# Refining a nanobody against a Pseudomonas AraC family domain

The target is an AraC family ligand binding domain-containing protein from Pseudomonas aeruginosa, and the binder is a nanobody (VHH) of 113 residues.

Target sequence: MLPDPLPVPLFALRIDRAASRTASHRHACGQLYCLERGLLVVEDEHGRQALPPRQIAWIPPGHPHSAHSHGSLAGWSAYLAAEHCRDLPRHPGVLACSAFVALIVERATRWPTGSAWNTERENLLRVLLDELRHAVPQRTRLPYPGDSRLRRIAEALLANPGDPRPAAEWARWSG

Starting nanobody: QVQLQESGGGLVQPGGSLRLSCAASGTPFSPFIVGWYRQAPGKERELVASIPIGDALEYAESVEGRFTISRDNVKNTLYLQMNSLKPEDTAMYYCRDDFYKSWGQGTQVTVSS

The two are predicted to dock like this:
């Protein structure tokens, strides 16, 4: 269990798992999800948002949310100390995920636990925050379809993990 | 450097219960991202449950409602309460540090039909 509030400005980990569900909760840090494969649904008081691959789900500090996957998924999750989130969006949403952001976070997933925060990590954090401030918002809300529509989208993404379609296009495709 | 030791496995009938324990030691900074994974014969390891941050609880869909993950911060021990066990829960169960992909030795759970 990560301490909350975080003892470091940025903490990241890779995810690779079968279908799972995270119960409703909140934490003081901000959170980013990005998938390489699969479909994640994040829920909060404002509704449901589907996260297809190569987009970032942003969850601001203190924001209550839950999540579940349709099928297996792979990608990463990152946590930002609240003091570094002041210039990031105040509402949850989906952002475009540049290859540069993905590489920064991938590097952070390899940092040893308990190792000292240093200048290299500080520089990477500053670049990451700058990229996130300039990321293009994606306005996506799936209609609330039956599980079969979400399952079809998940199956299509498993068959073609590189598919770049945003959630609105997936909603039209699935019917 | 973290050392993980699982215990509490065994043979149980369908519908039975077991409680697994994972003791963490060997570092002044205990691993805080620790989860339970399992590996059935011929299958890949899969996540069962984790406590990623704060009071967040994550469960695989296959065990939700039947298994409960918890932690004792004083003892630096992670638990998995397994109820309503089924033959498909038969597997080697591992505690894991998600940062270094460090695994414990595992504890066998066998649910006989």
């Amino acid at each position: 269990m990560l301490p909350d509030p975080l003892p470091v400005p940025l903490f990241a980990l890779r995810i690779d798992r079968a279908a799972s569900r995270t119960a409703s909760h909140r934490h003081a840090c901000g959170q980013l999800y990005c998938l390489e494969r699969g479909l994640l649904v994040v829920e909060d008081e404002h509704g449901r948002q589907a996260l297809p691959p190569r987009q970032i789900a942003w969850i601001p500090p203190g924001h209550p949310h839950s999540a579940h996957s349709h099928g297996s998924l792979a990608g990463w999750s990152a946590y930002l100390a609240a003091e570094h989130c002041r210039d990031l969006p105040r509402h949850p949403g989906v952002l475009a995920c540049s290859a540069f952001v993905a590489l920064i976070v991938e590097r952070a997933t390899r940092w040893p636990t308990g190792s000292a925060w240093n200048t290299e990590r500080e520089n990477l954090l500053r670049v990451l925050l700058d990229e996130l401030r300039h990321a293009v918002p994606q306005r996506t809300r799936l209609p609330y379809p039956g599980d079969s529509r979400l399952r079809r989208i998940a199956e299509a993404l498993l068959a073609n993990p590189g598919d770049p379609r945003p959630a609105a296009e997936w909603a039209r495709w699935s019917g | 450097q973290v050392q993980l030791q699982e215990s509490g496995g065994g043979l149980v009938q369908p519908g039975g219960s077991l409680r697994l324990s994972c003791a963490a030691s060997g570092t002044p900074f205990s691993p805080f991202i620790v989860g339970w994974y399992r590996q059935a014969p011929g299958k890949e390891r899969e996540l069962v449950a984790s406590i990623p941050i704060g009071d967040a609880l994550e469960y695989a869909e296959s065990v939700e409602g039947r298994f409960t993950i918890s932690r004792d911060n004083v003892k630096n021990t992670l638990y998995l309460q397994m109820n309503s066990l089924k033959p498909e829960d038969t597997a080697m169960y591992y505690c894991r540090d998600d940062f270094y992909k460090s695994w414990g030795q595992g504890t066998q759970v066998t649910v006989s039909s």

Residues are numbered sequentially along each chain, not by an antibody scheme. In the starting model, the nanobody's CDR2 lies along the target stretch from Arg17 to His27, while CDR1 and CDR3 meet a largely nonpolar area around the target's Phe11, Leu13 and N-terminus.

Nothing here was measured: all structures and effects on binding are computed. Each step makes one replacement in the parent sequence, meaning the best design so far.

## 1. V34H

Val34, in the nanobody's CDR1, only grazes the target's Met1. Replacing it with histidine is disfavored by the calculation.

The variant cannot be placed on the target with confidence. So faint a contact hardly explains this; perhaps the larger, polar ring disturbs the nanobody's own packing. Val34 stays.

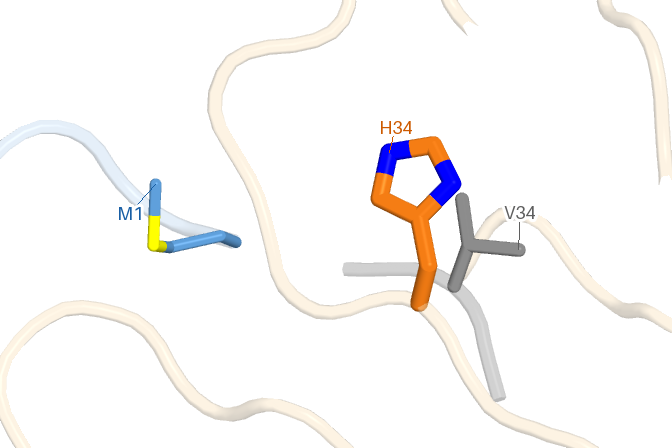
V34H laid onto the parent's pose near Met1, with the old side chain gray, the new one orange and target residues blue. Throughout, dashed lines are the polar contacts of just the one model drawn; some don't hold up in repeat predictions, and the text doesn't count them.

## 2. E58W

Glu58 in CDR2 forms a salt bridge with the target's Arg17 and a hydrogen bond with Ser20. With tryptophan here, predicted affinity is lower.

No reliable binding mode emerges. A bulky, neutral ring cannot supply the negative charge that pairs with arginine, which probably accounts for the loss. The parent sequence is unchanged.

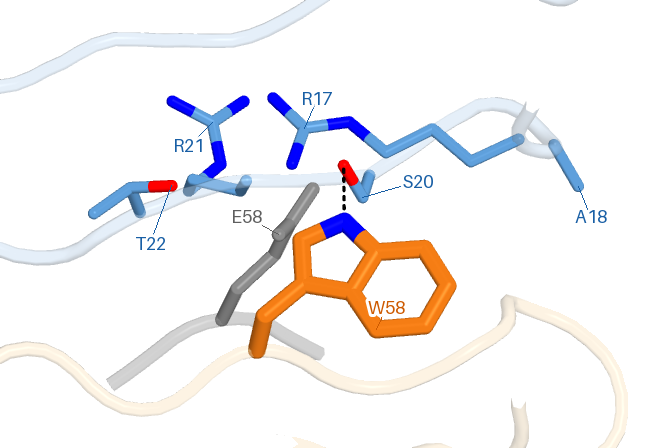
E58W beside the target's Arg17, Ser20 and Thr22.

## 3. E58P

The same glutamate, partner to the target's Arg17 and Ser20, now becomes proline. This replacement is predicted to destabilize the complex.

Again the binding mode is uncertain. Tryptophan and proline differ greatly in shape but both lack the carboxylate, suggesting that its polar bonds are what matters. Glu58 is retained.

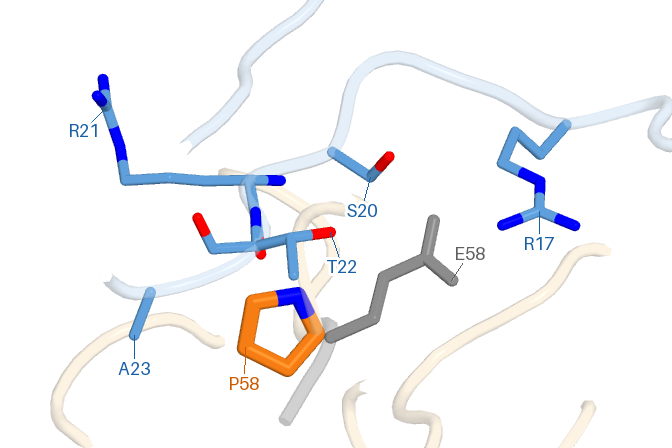
E58P superimposed on the parent's pose, near the target's Arg17, Ser20 and Arg21.

## 4. F99L

Phe99 in CDR3 rests against the target's Phe11 and Thr113. Leucine in its place leaves predicted affinity essentially unchanged.

Leu99 touches the same residues, so a sizeable nonpolar side chain seems sufficient even without an aromatic ring. With nothing gained, the parent sequence keeps phenylalanine.

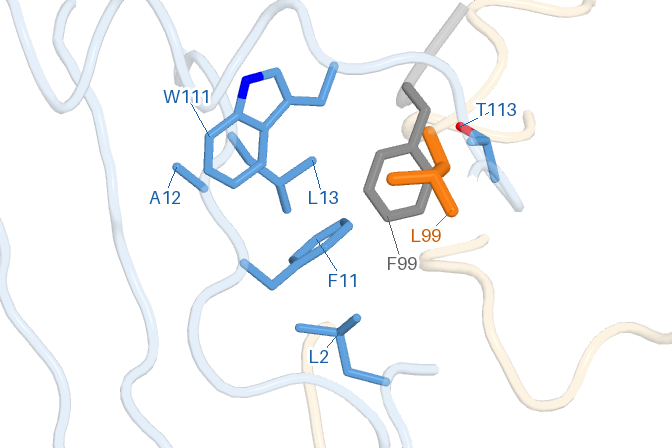
F99L with the target's Phe11, Leu13, Trp111 and Thr113.

## 5. P52L

Pro52 in CDR2 makes a backbone hydrogen bond with the target's Leu2. The calculation strongly favors leucine at this position.

Leu52 lies against the target's Thr22 instead, and the surrounding interface rearranges. The nanobody's Phe32 gains contacts with the target's Leu6, Phe11 and Tyr79. Meanwhile Ile51 leaves the target's Met1, Ile53 leaves Leu2, and Glu58 loses some packing against Arg17. Removing the rigid proline may let the loops trade a hold on the target's N-terminal tip for a better fit on its hydrophobic patch. P52L joins the parent sequence.

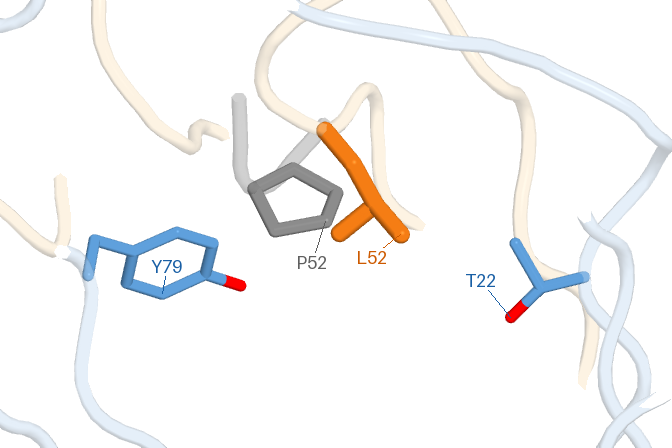
P52L near the target's Thr22 and Tyr79.

## 6. I33E

In the new parent sequence, Ile33 of CDR1 leans on the target's Tyr79. Changing it to glutamate makes predicted affinity much lower.

Glu33 does form a hydrogen bond with Tyr79, but the nanobody's Glu64 loses its packing against the target's Arg21. The likely problem is a charge in nonpolar surroundings, where a hydrogen bond seldom repays the cost of shedding water. Ile33 remains.

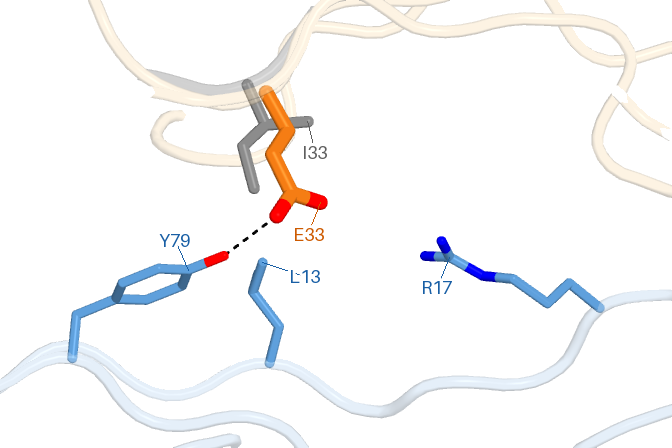
I33E among the target's Leu13, Arg17 and Tyr79.

## 7. F32V

Phe32 in CDR1 contacts the target's Leu6, Phe11, Leu13 and Tyr79. Substituting the smaller valine is predicted to stabilize the complex.

Val32 keeps Leu6 and Phe11 and adds Pro7, while the neighboring Ile33 picks up the target's Leu13. A compact nonpolar side chain apparently lets the two CDR1 residues share this surface more comfortably. F32V is carried forward alongside P52L.

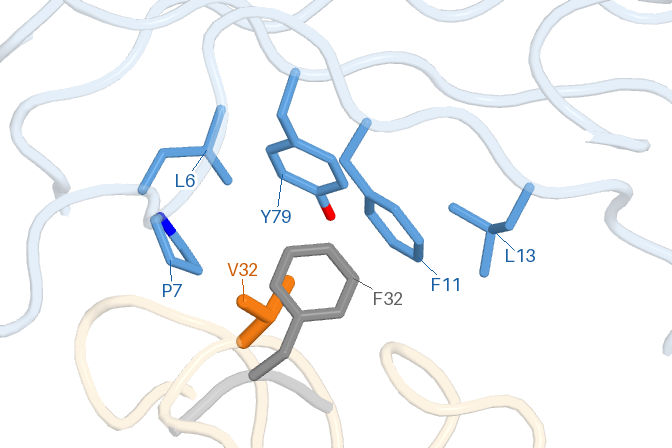
F32V with the target's Leu6, Pro7, Phe11, Leu13 and Tyr79.

## 8. F99A

The nanobody's Phe99 now covers the target's Pro7, Val8 and Phe11. Trimming it to alanine is heavily disfavored by the calculation.

Ala99 reaches only Phe11. Since leucine was tolerated in an earlier parent sequence, the position appears to need hydrophobic bulk, and a methyl group offers too little. Phe99 is kept.

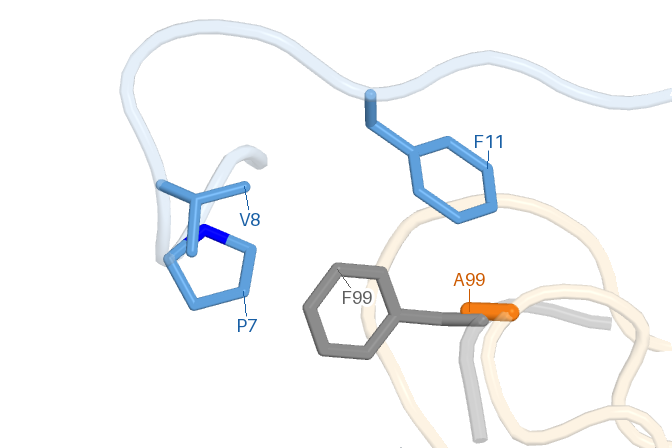
F99A facing the target's Pro7, Val8 and Phe11.

## 9. L57Y

Leu57 in CDR2 hydrogen bonds to the target's Ala23, backbone to backbone. With tyrosine, predicted affinity is about the same.

Tyr57 preserves that bond and adds no contact. The interaction belongs to the main chain, which plausibly explains why the side chain makes so little difference. Leucine stays in the parent sequence.

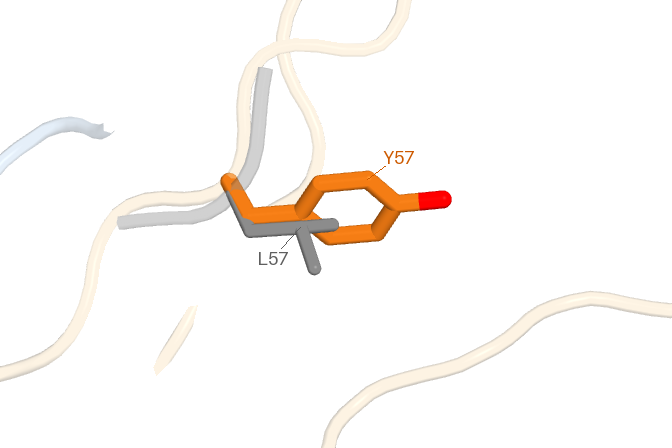
L57Y, with no target residue close enough to be drawn.

## 10. I53P

Ile53 in CDR2 touches the target's Leu6, His27, Cys29 and Tyr79. When proline takes its place, predicted affinity is higher.

Pro53 retains only His27 and Tyr79, so the contacts alone do not explain the gain. Proline restricts the backbone and may hold the loop in a shape suited to binding. I53P is added to the parent sequence.

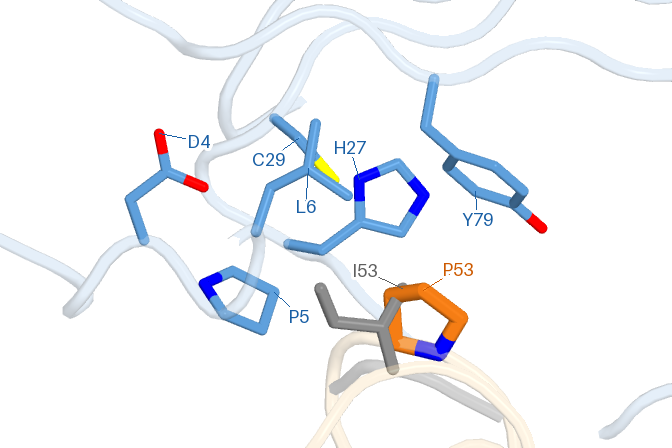
I53P near the target's Leu6, His27, Cys29 and Tyr79.

## 11. A56L

Ala56 in CDR2 sits against the target's His25. Enlarging it to leucine is predicted to destabilize the complex severely.

The calculation finds no convincing placement for this variant. There is probably little room here, and extra bulk could push the adjacent backbone away from its hydrogen bonding partners on the target. Ala56 is retained.

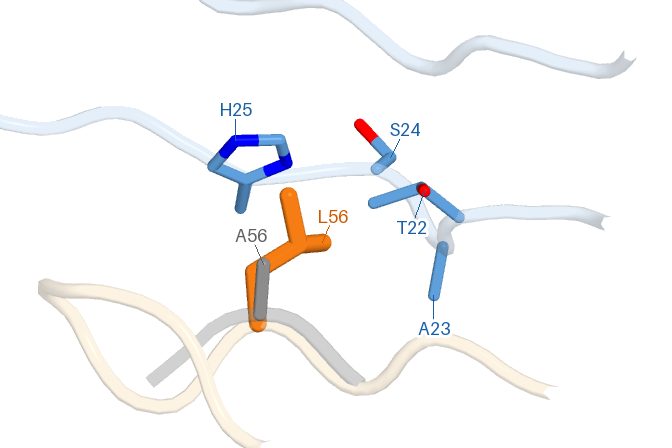
A56L overlaid on the parent's pose, beside the target's Ala23, Ser24 and His25.

## 12. Y100R

Tyr100 in CDR3 uses its backbone to hydrogen bond with the target's Thr113. The calculation disfavors arginine here.

That bond survives, but CDR1 shifts: Val32 exchanges the target's Pro7 and Phe11 for Pro5, and Ile33 takes up Phe11. The cost may therefore be indirect, with tyrosine helping to position the loops, though the contacts do not settle this. The parent sequence keeps Tyr100.

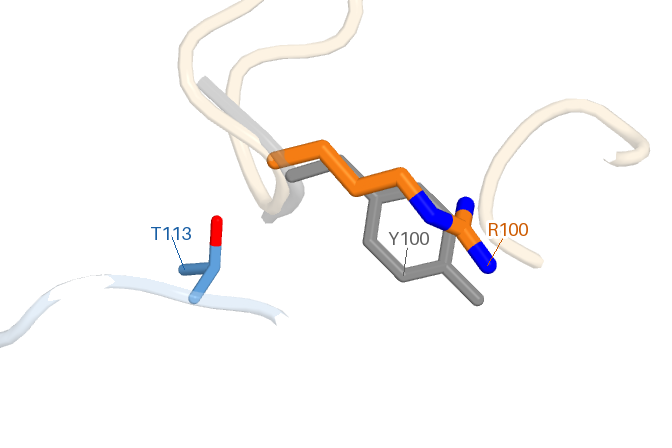
Y100R next to the target's Thr113.

## 13. Y59P

Tyr59 in CDR2 shares a backbone hydrogen bond with the target's Arg21. Predicted affinity is far lower with proline in this position.

The model gives no dependable arrangement of the complex. Proline has no amide hydrogen to donate and fits poorly within paired strands, so it likely breaks the backbone pairing. Tyr59 stays.

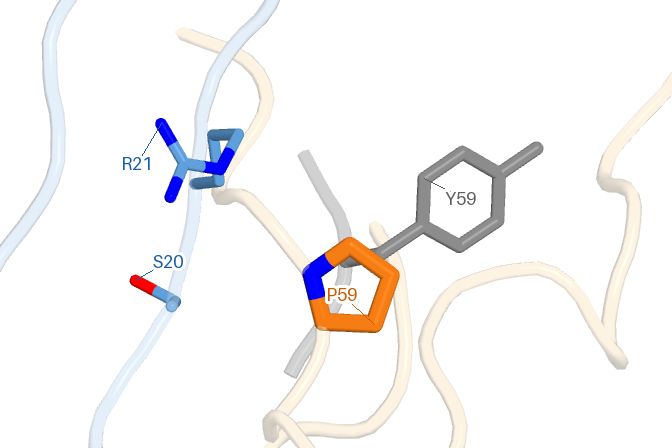
Y59P placed on the parent's pose, by the target's Ser20 and Arg21.

## 14. V32S

The nanobody's Val32 nestles among the target's Leu6, Pro7 and Phe11. A serine replacement is strongly disfavored by the calculation.

Ser32 gives up that packing and hydrogen bonds to the backbone of the target's Pro5, which the nanobody's Pro53 now also touches. Taken with step 7, this suggests that the position rewards a small side chain only if it is nonpolar. Val32 is kept.

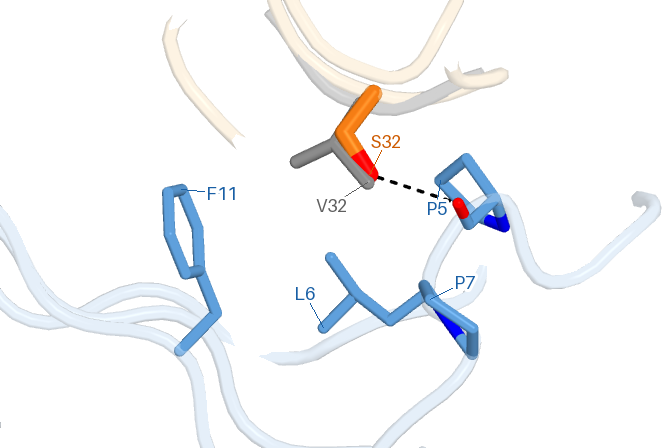
V32S with the target's Pro5, Leu6, Pro7 and Phe11.

## 15. L52M

By now, Leu52 in CDR2 makes only glancing contact with the target's Thr22. Methionine is neither favored nor disfavored to any clear degree.

Met52 sits more fully against Thr22, with no predicted benefit. This fits the idea that step 5 owed more to removing proline than to a particular side chain contact. Leucine remains.

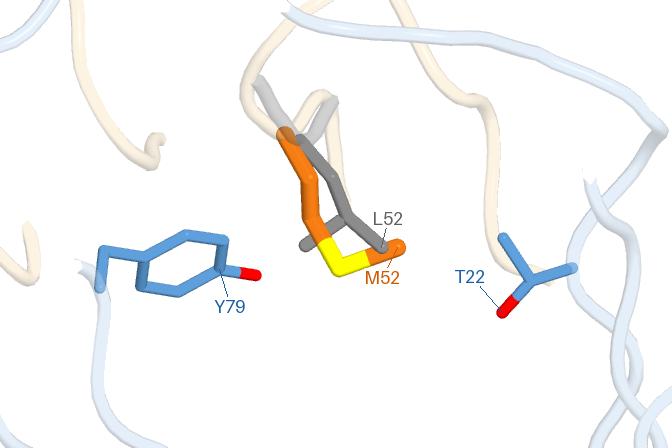
L52M beside the target's Thr22 and Tyr79.

## The resulting design

The best design combines F32V, P52L and I53P. Its predicted affinity is far higher than that of the starting nanobody, and its interface is modelled with confidence.

Final nanobody: QVQLQESGGGLVQPGGSLRLSCAASGTPFSPVIVGWYRQAPGKERELVASILPGDALEYAESVEGRFTISRDNVKNTLYLQMNSLKPEDTAMYYCRDDFYKSWGQGTQVTVSS

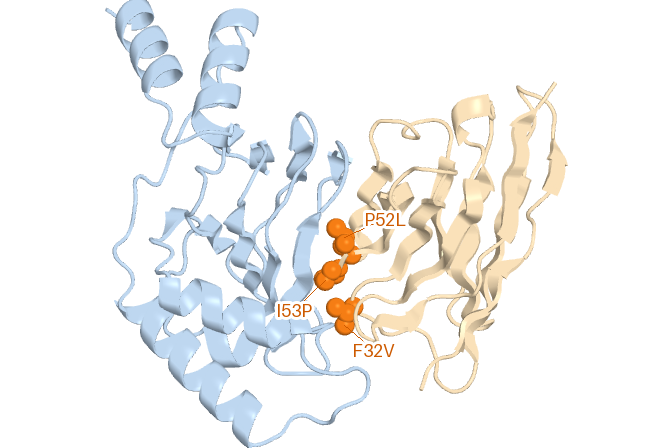
The whole final complex, with the target pale blue, the nanobody pale orange and the side chains changed by F32V, P52L and I53P as orange spheres.

## What this target wants from a binder

The predictions favor nonpolar coverage of the target's Leu6, Pro7, Val8, Phe11, Leu13 and Tyr79. On the nanobody, that means a compact valine at 32, isoleucine at 33 and a large hydrophobic residue at 99. Polar replacements at 32 or 33 are disfavored even when they form hydrogen bonds, as is alanine at 99.

They also favor a CDR2 whose backbone pairs with the target's Arg21 and Ala23, with a small residue at 56 against His25 and glutamate at 58 for Arg17 and Ser20. Position 57 accepts leucine or tyrosine. Proline depends on location: it is favored at 53, against the target's His27 and Tyr79, but best avoided at 58 and 59, and at 52, where leucine or methionine serves.

Elsewhere, the calculation prefers valine to histidine at 34 and tyrosine to arginine at 100. The final model also has the nanobody's Leu47 against the target's Arg17, Glu61 bonded to the Ala19 backbone, Glu64 in a salt bridge with Arg21, and Lys101 bonded to the backbone of Thr109 and Trp111. Those positions were never varied, so their importance is untested.